The target was an AAA domain-containing protein from the Telluria group, possibly just one domain of it.

Target sequence: MAKAKKKSSEAAVFIYGPRGVGKTKNAEALMAHYGKSQALDYDHDTKPIPQDAIIFLLEPNPNFPRAIKFEDAMREAGLVE

Starting nanobody, numbered sequentially along the chain: QVQLVESGGGLVQPGGSLRLSCVASGFTISSNIMNWFRQAPGKEREFVAGVSPSGSRTYYADSVKGRFTVSRDDAKNTVYLQMNSLKPEDTGVYYCKRAKSGSAPYLWGQGTQVTVSS

Here is the predicted structure of the unmutated complex.
Amino acid sequence: MAKAKKKSSEAAVFIYGPRGVGKTKNAEALMAHYGKSQALDYDHDTKPIPQDAIIFLLEPNPNFPRAIKFEDAMREAGLVE
Amino acid sequence: QVQLVESGGGLVQPGGSLRLSCVASGFTISSNIMNWFRQAPGKEREFVAGVSPSGSRTYYADSVKGRFTVSRDDAKNTVYLQMNSLKPEDTGVYYCKRAKSGSAPYLWGQGTQVTVSS
Repeated sequence: MAKAKKKSSEAAVFIYGPRGVGKTKNAEALMAHYGKSQALDYDHDTKPIPQDAIIFLLEPNPNFPRAIKFEDAMREAGLVE
Repeated sequence: QVQLVESGGGLVQPGGSLRLSCVASGFTISSNIMNWFRQAPGKEREFVAGVSPSGSRTYYADSVKGRFTVSRDDAKNTVYLQMNSLKPEDTGVYYCKRAKSGSAPYLWGQGTQVTVSS
């Protein structure tokens, strides 16, 4: 039986990119695109992860295989071509 | 036919005000995050403001906080941007955008020109 309820739009959004690429500068625009209320840097001790957040990573992390590359998130949000 | 049409732009002196409208057709905005962007000649497009589907959450670029107010009227299928205390650096083409949701693509409007000059 297919589950009708989707949780992907309500789950935290993980975005990875090295320091200095503009994550903090663009946080408000990214929150506005993904519908999130806060943006946080990942702390590997963090539990639970807030569902209303963008979580910034410095690099890809196997624990978050669906994380979005920063350049791709910027393109999706309409901030770059 | 799915589209967003912006209006309300124009020429205004510094310190003036304008109210932009973005009317959606071909879909209802009630479940969408709606954003405003702007682009000046020779510059990259930049985020200006956004509003959640319920209207309870608003987002603003630092450069416009306290001067611009985004709002929505779902009964009119319209998003607004009230721009106060306008500055020459606010000059540009203002675009309304429906944020991407799931598999639905995002959608841009045609743009409306705002020029702030003495």

Every structure and every change in binding described here was computed, and none was measured.

The first variant was Tyr106Gln, in the nanobody's CDR3, where the tyrosine lay against Glu76 of the target. Computed binding went down sharply, and the model could no longer place the nanobody with confidence. Glutamine probably could not replace the ring's broad packing surface, so the starting design remained the reference, the best design so far.

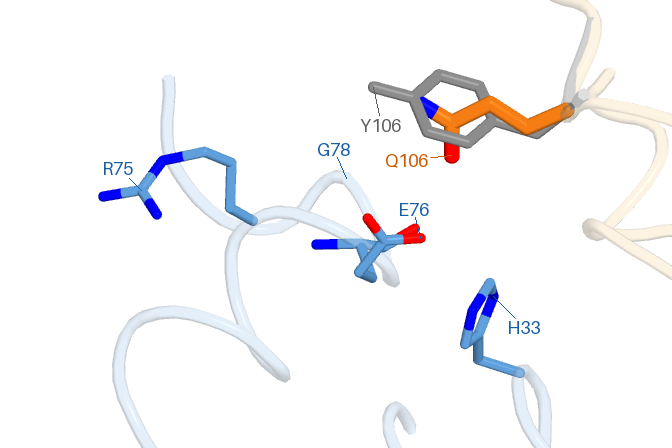
Tyr106Gln overlaid on the earlier pose near target His33, Arg75, Glu76 and Gly78, with the old side chain gray, the new one orange and target residues blue. Throughout, dashed lines are the polar contacts of just the one model drawn; the text goes by what most predictions agree on, which may be fewer bonds.

Next came Asn35Gln in CDR1, at an asparagine that rested on the target's Ala32. Here too computed binding went far down, and no reliable pose emerged. The swap kept the amide and added only a methylene, which suggests that there was little spare room against this helix.

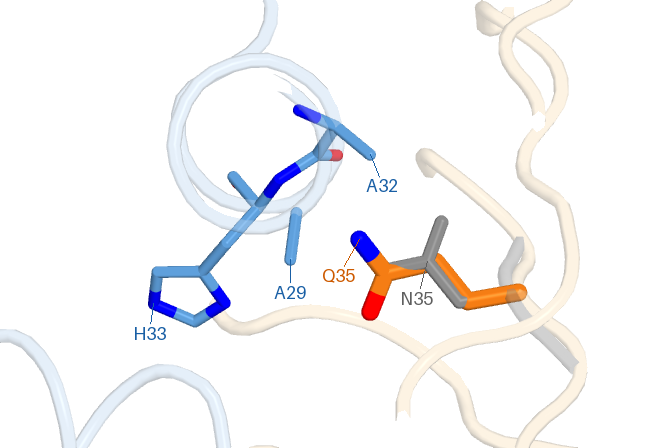
Asn35Gln overlaid on the earlier pose, beside target Ala29, Ala32 and His33.

Ser31Asp and Ile33Val were made together in CDR1. The serine had no lasting contact, and the isoleucine only grazed the target from Ala32 to Gly35. Computed binding went up, and this variant became the reference.

Asp31 made no steady contact either, but Val33 now packed on the target's Ala32. Elsewhere, the nanobody's Arg57 gained a salt bridge to Glu28 and a hydrogen bond to the Ser37 backbone, and its Ala99 met the target's His33, while its Trp108 left Gly78. The smaller side chain may have let the surfaces settle together, although neither swap was tested alone.

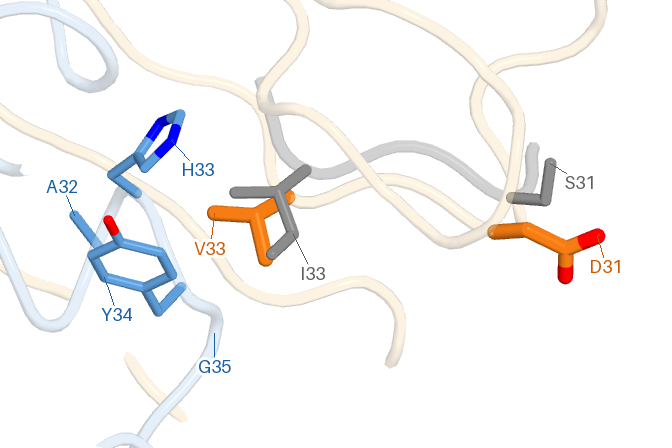
Ile33Val and Ser31Asp, with target Ala32, His33, Tyr34 and Gly35.

In CDR2, Arg57Lys was paired with Tyr59Trp. The arginine held the target's Glu28 and Ser37, while the tyrosine lay across Glu28, Met31 and Ala32 and hydrogen-bonded to the Lys36 backbone. The pair sent computed binding steeply down, leaving no dependable pose. Lysine has fewer hydrogen-bond donors than arginine, and tryptophan is bulkier than tyrosine and lacks its hydroxyl, so either could have been responsible.

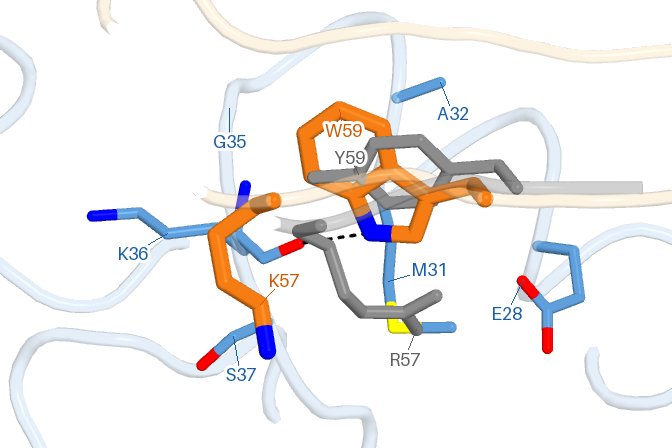
Tyr59Trp and Arg57Lys, with target Glu28, Met31, Ala32, Lys36 and Ser37.

Another variant combined Asn35Ile with Tyr59Asn, changing two residues that both touched the target's Ala32. Computed binding went down a long way, and the placement became uncertain. A branched hydrophobic group at 35 may have fitted poorly, and asparagine at 59 was probably too short to cover the tyrosine's patch.

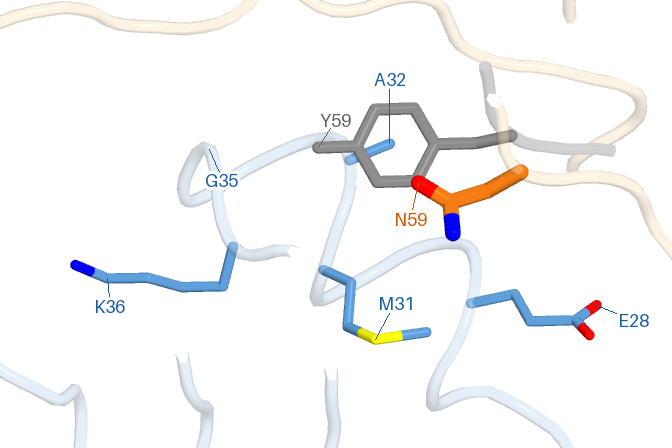
Tyr59Asn, with target Glu28, Met31, Ala32, Gly35 and Lys36.

Asn35Phe and Ala99Leu enlarged the CDR1 residue on the target's Ala32 and the CDR3 residue on its His33. The result was a large step down in computed binding, with no trustworthy complex. Crowding against the helix was a plausible cause, though it could not be assigned to either swap.

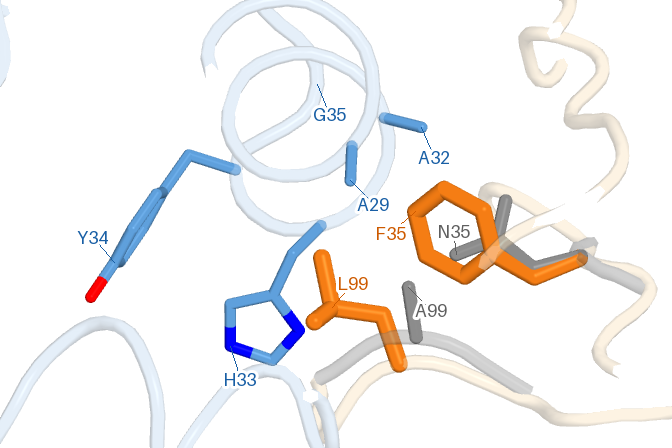
Ala99Leu and Asn35Phe overlaid on the earlier pose, near target Ala29, Ala32, His33 and Tyr34.

Ala104Gly removed a methyl group from a CDR3 residue that had no steady contact with the target. Up went computed binding, and the glycine was carried into the reference. It made no lasting contact itself, but the nanobody's Lys100 now packed on His33 and its Trp108 returned to Gly78. Glycine allows backbone angles that alanine disfavors, so it may have helped the loop position its neighbors.

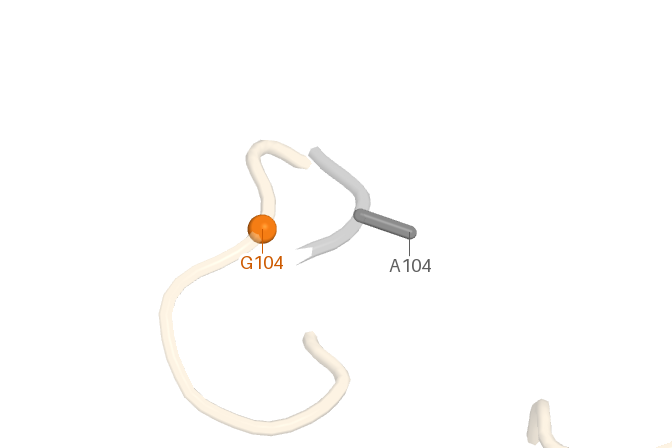
Ala104Gly, with no target residue close enough to be drawn.

Then came Tyr106Asn, replacing the ring that packed on the target's Glu76. Computed binding went up, making this the new reference. Asn106 hydrogen-bonded to the backbone of Glu76, and the nanobody's Asn35 gained a hydrogen bond to the backbone of Ala32.

The ring was therefore dispensable. Perhaps the shorter amide reached the backbone with a geometry that glutamine could not match, although glutamine had been tried in an earlier background.

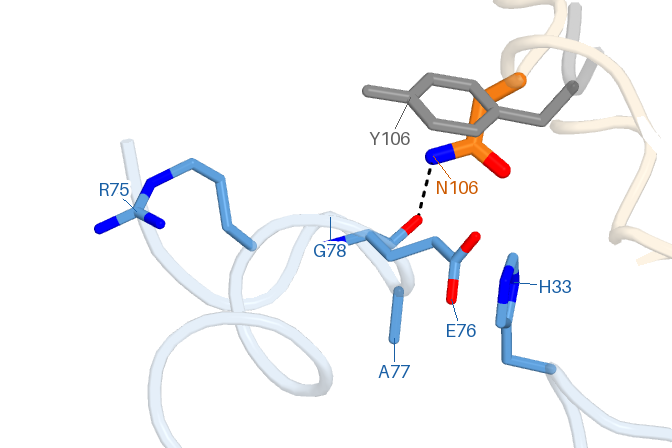
Tyr106Asn, with target His33, Arg75, Glu76, Ala77 and Gly78.

Ser101Thr added a methyl group at another CDR3 position with no lasting target contact. This drove computed binding far down, and the model found no convincing pose. The contacts did not explain it, though threonine's branching might have disturbed the shape of the loop.

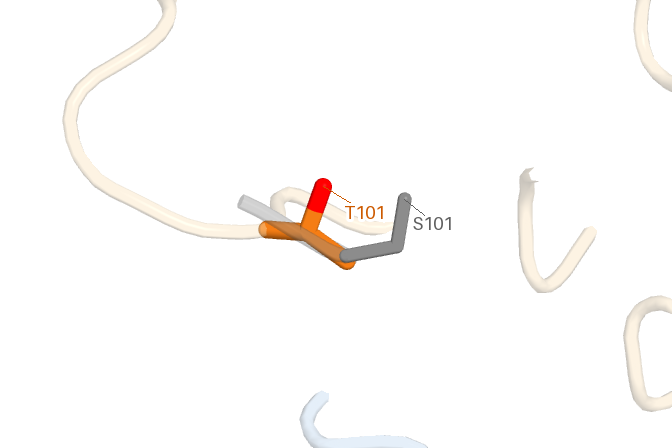
Ser101Thr overlaid on the earlier pose, with no target residue near enough to show.

Thr58Trp changed a CDR2 residue that merely brushed the target's Glu28. Computed binding went down heavily, and no pose was reliable. Little direct contact had been at stake, so the large ring may instead have disturbed its neighbors on the nanobody, Arg57 and Tyr59.

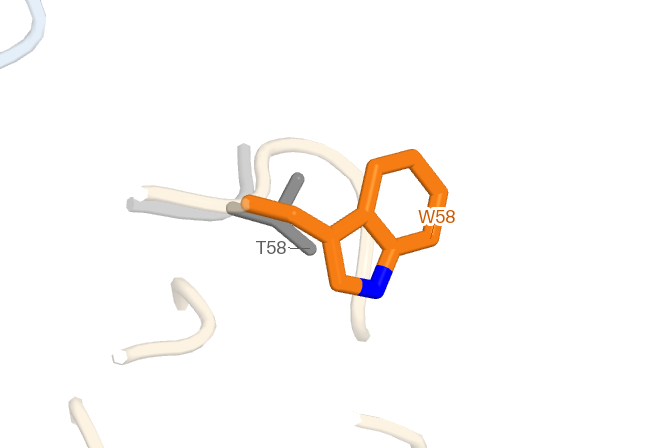
Thr58Trp, with no target residue within drawing range.

Tyr59Leu was then combined with Asn106Gln. The tyrosine covered the target's Glu28, Met31 and Ala32 and bonded to the Lys36 backbone, while the asparagine bonded to the Glu76 backbone. Together the swaps took computed binding sharply down, without a confident placement. Leucine cannot hydrogen-bond through its side chain and glutamine moves the amide outward, so both backbone bonds may have suffered.

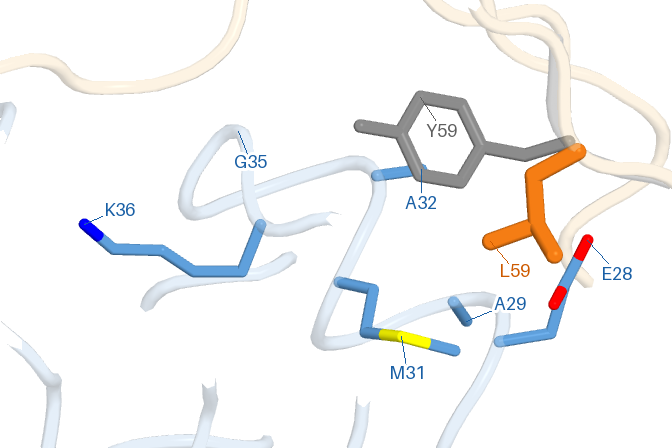
Tyr59Leu overlaid on the earlier pose, near target Glu28, Met31, Ala32 and Lys36.

Arg57Lys returned alongside Ala99Asp, altering the arginine that held the target's Glu28 and Ser37 and the alanine that touched its His33. Computed binding went down, though less drastically than in the preceding variant.

The pose shifted. Lys57 reached the target's Gly35 backbone and Asp52, and Asp99 packed on His33 and hydrogen-bonded to it. The nanobody's Glu44 and Lys65 formed salt bridges to Lys25 and Glu28, respectively. However, its Asn35 lost the hydrogen bond to Ala32, Phe47 left Ala32, and Tyr59 left Glu28. The new charge pairs apparently did not make up for a poorer fit along the helix.

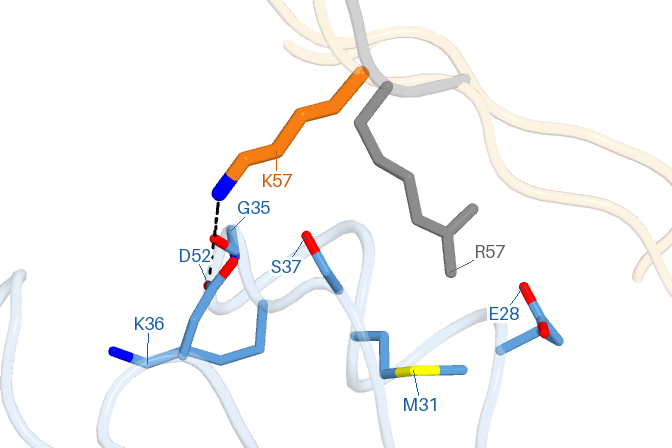
Arg57Lys, with target Glu28, Met31, Gly35, Lys36, Ser37 and Asp52.

Tyr59Leu was next made alone, at the ring spanning the target's Glu28, Met31 and Ala32 and bonding to Lys36. By itself it brought computed binding far down and left the pose unresolved. Hydrophobicity seemed insufficient here without the flat ring and its hydroxyl. This also meant that the earlier pairing with Asn106Gln said little about the glutamine.

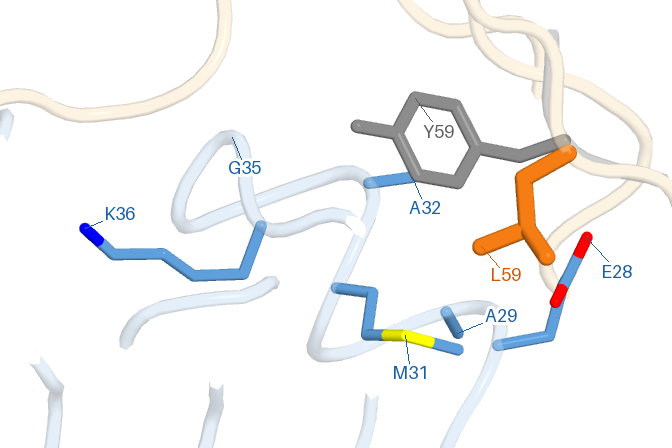
Tyr59Leu overlaid on the earlier pose, beside target Glu28, Ala29, Met31, Ala32 and Lys36.

The following variant carried Arg57Thr and Lys97Ser. The arginine engaged the target's Glu28 and Ser37, and the CDR3 lysine hydrogen-bonded to the target's His33 and Ala77 backbone. Computed binding went down by a wide margin, with no credible pose. Both replacements were short and neutral and probably could not reach those partners, but their separate costs remained unknown.

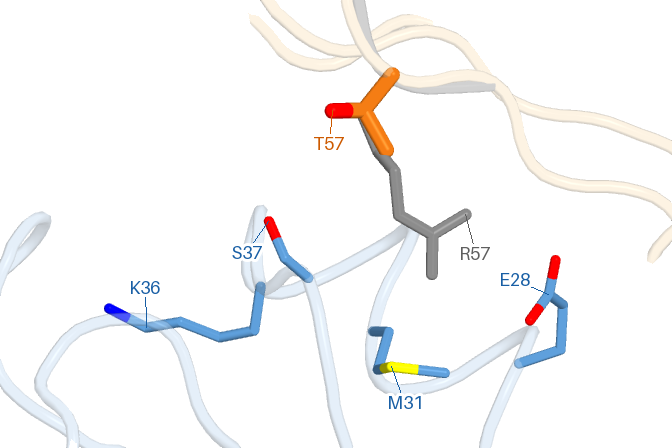
Arg57Thr overlaid on the earlier pose, near target Glu28, Met31, Lys36 and Ser37.

Lys100Phe and Asn106Tyr put two aromatic rings into CDR3. The lysine had packed on the target's His33 and formed a salt bridge with Glu76, and the asparagine had bonded to that glutamate's backbone. For this pair, computed binding went steeply down.

Phe100 packed on the target's His33 and Tyr34 and made a backbone-to-backbone hydrogen bond with His33, while Tyr106 lay on His33 and Glu76. The salt bridge and hydrogen bond to Glu76 were gone, as was the bond from the nanobody's Asn35 to Ala32. Extra packing seemed a poor exchange for those polar contacts.

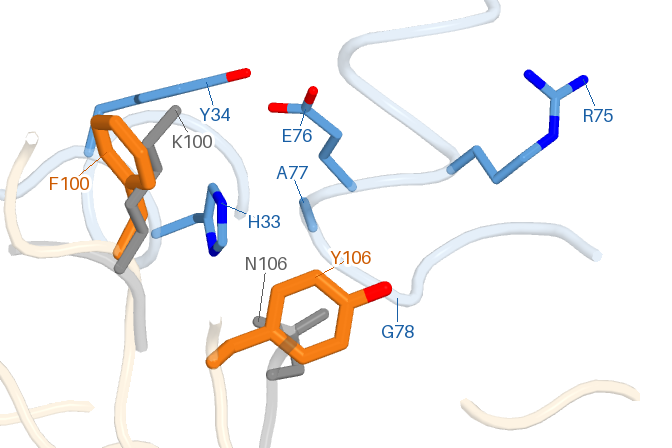
Asn106Tyr and Lys100Phe, with target His33, Tyr34, Arg75 and Glu76.

Asn35Ser shortened the residue that now both packed on the target's Ala32 and bonded to its backbone. Computed binding again went far down. Serine hardly reached Ala32, and the nanobody's Ala99 lost its contact with His33. Since the longer glutamine had also fared badly, this position appeared to need asparagine's particular reach.

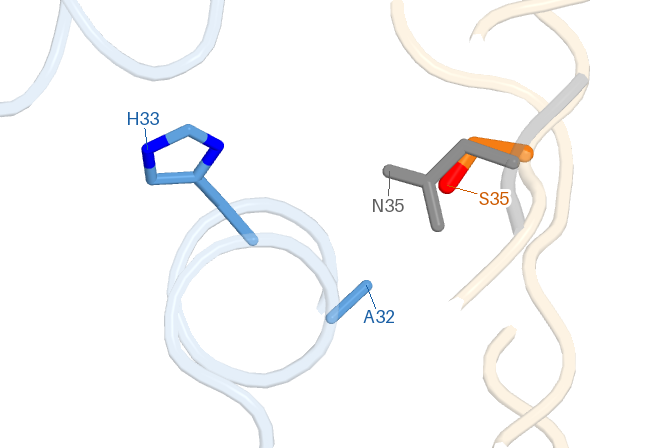
Asn35Ser, with target Ala32 and His33.

Tyr59Arg placed a positive charge where the ring had touched the target's Glu28, Met31 and Ala32 and bonded to Lys36. The swap pushed computed binding down substantially.

Arg59 did form a salt bridge with Glu28 and packed on Met31 and Ser37, but the pose moved. The nanobody's Val33 slid from Ala32 to Gly35, its Phe37 picked up Ala29 and Ala32, and its Arg57 lost both the Glu28 salt bridge and the Ser37 hydrogen bond. The new arginine seemed to take over an existing partner while giving up what the tyrosine had supplied.

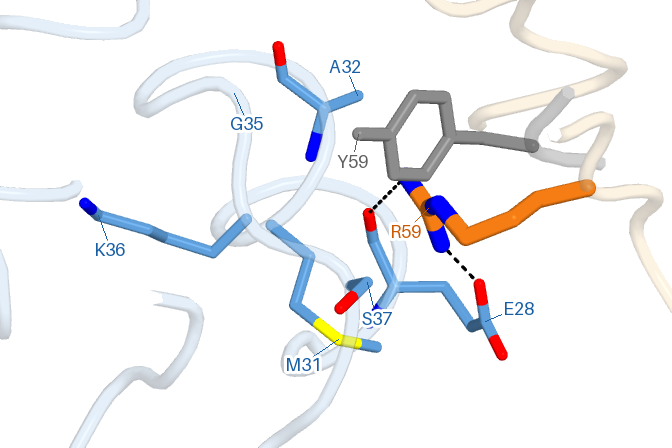
Tyr59Arg, with target Glu28, Met31, Ala32, Lys36 and Ser37.

Asn32Asp in CDR1 came with Ser103Arg in CDR3, both at positions without steady target contacts. Computed binding went up, and both swaps entered the reference. Asp32 still had no lasting partner, whereas Arg103 packed on the target's Ile68 and Glu76 and formed a salt bridge with Glu76. Arginine's long aliphatic stem and charged tip suit such a mixed patch, which made it the likelier contributor, but no variant separated the two.

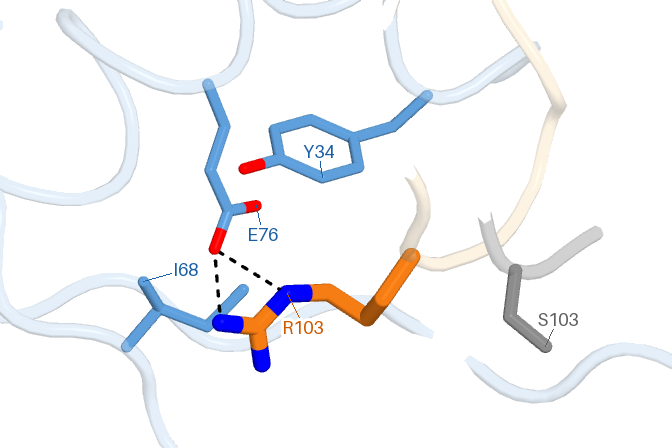
Ser103Arg, with target Tyr34, Ile68 and Glu76.

Tyr59Val put a small branched side chain in place of the ring that covered the target's Glu28, Met31 and Ala32 and bonded to Lys36. Computed binding went down sharply, and the nanobody could not be placed reliably. Valine presumably could neither cover that surface nor supply the hydrogen bond.

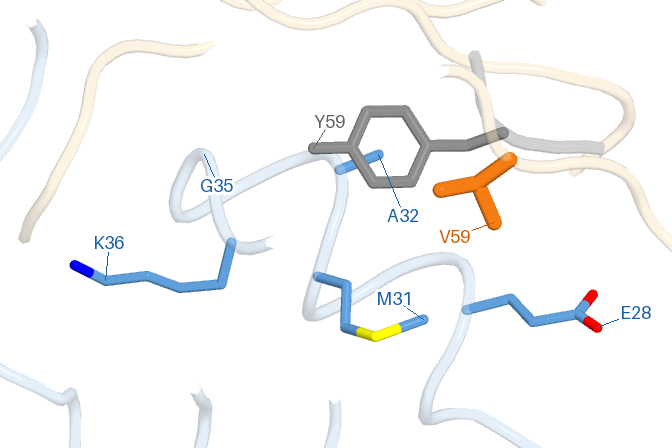
Tyr59Val, with target Glu28, Met31, Ala32, Gly35 and Lys36.

The best design overall carried Ser31Asp, Asn32Asp, Ile33Val, Ser103Arg, Ala104Gly and Tyr106Asn. Its computed binding was far above that of the start, and its interface was predicted with confidence.

Final sequence: QVQLVESGGGLVQPGGSLRLSCVASGFTISDDVMNWFRQAPGKEREFVAGVSPSGSRTYYADSVKGRFTVSRDDAKNTVYLQMNSLKPEDTGVYYCKRAKSGRGPNLWGQGTQVTVSS

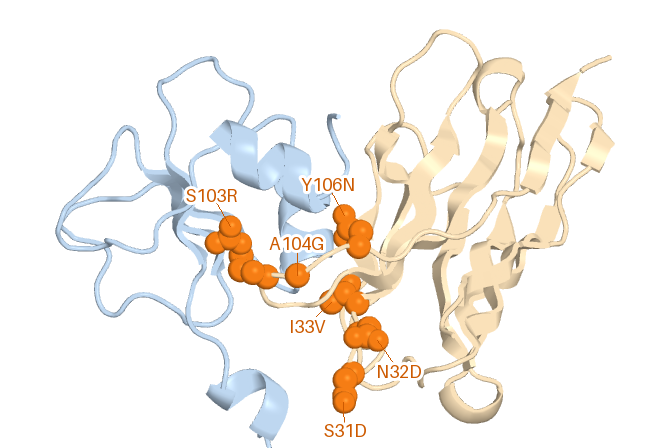
The whole final complex, with the target pale blue, the nanobody pale orange and the side chains that differ from the start as orange spheres.

Along the target's Glu28 to Ser37 stretch, the predictions favored a close fit with hydrogen bonds to the backbone. The clearest preferences in the nanobody were tyrosine at 59, for its flat ring and hydroxyl, and asparagine at 35, for its reach to Ala32. Small residues, Val33 and Ala99, sat against the target's Ala32 and His33, while the nanobody's Arg57 held Glu28 and Ser37 and its Lys97 linked His33 with Ala77. Those four positions were only ever changed in pairs, so their individual importance was less certain.

Around the target's Glu76, the predictions favored a short amide at nanobody position 106, a flexible glycine at 104 and probably a long positive side chain at 103. The framework completed the interface, with Phe47 and the Tyr60 backbone on the Glu28 helix, and Phe37, Arg45 and Trp108 around the target's Gly78 and Leu79.

The predictions argued against replacing the nanobody's Tyr59, lengthening or shortening Asn35, putting tryptophan at 58 or threonine at 101, and trading CDR3's polar contacts for aromatic bulk. New salt bridges accompanied better computed binding only when the existing fit along the helix was preserved.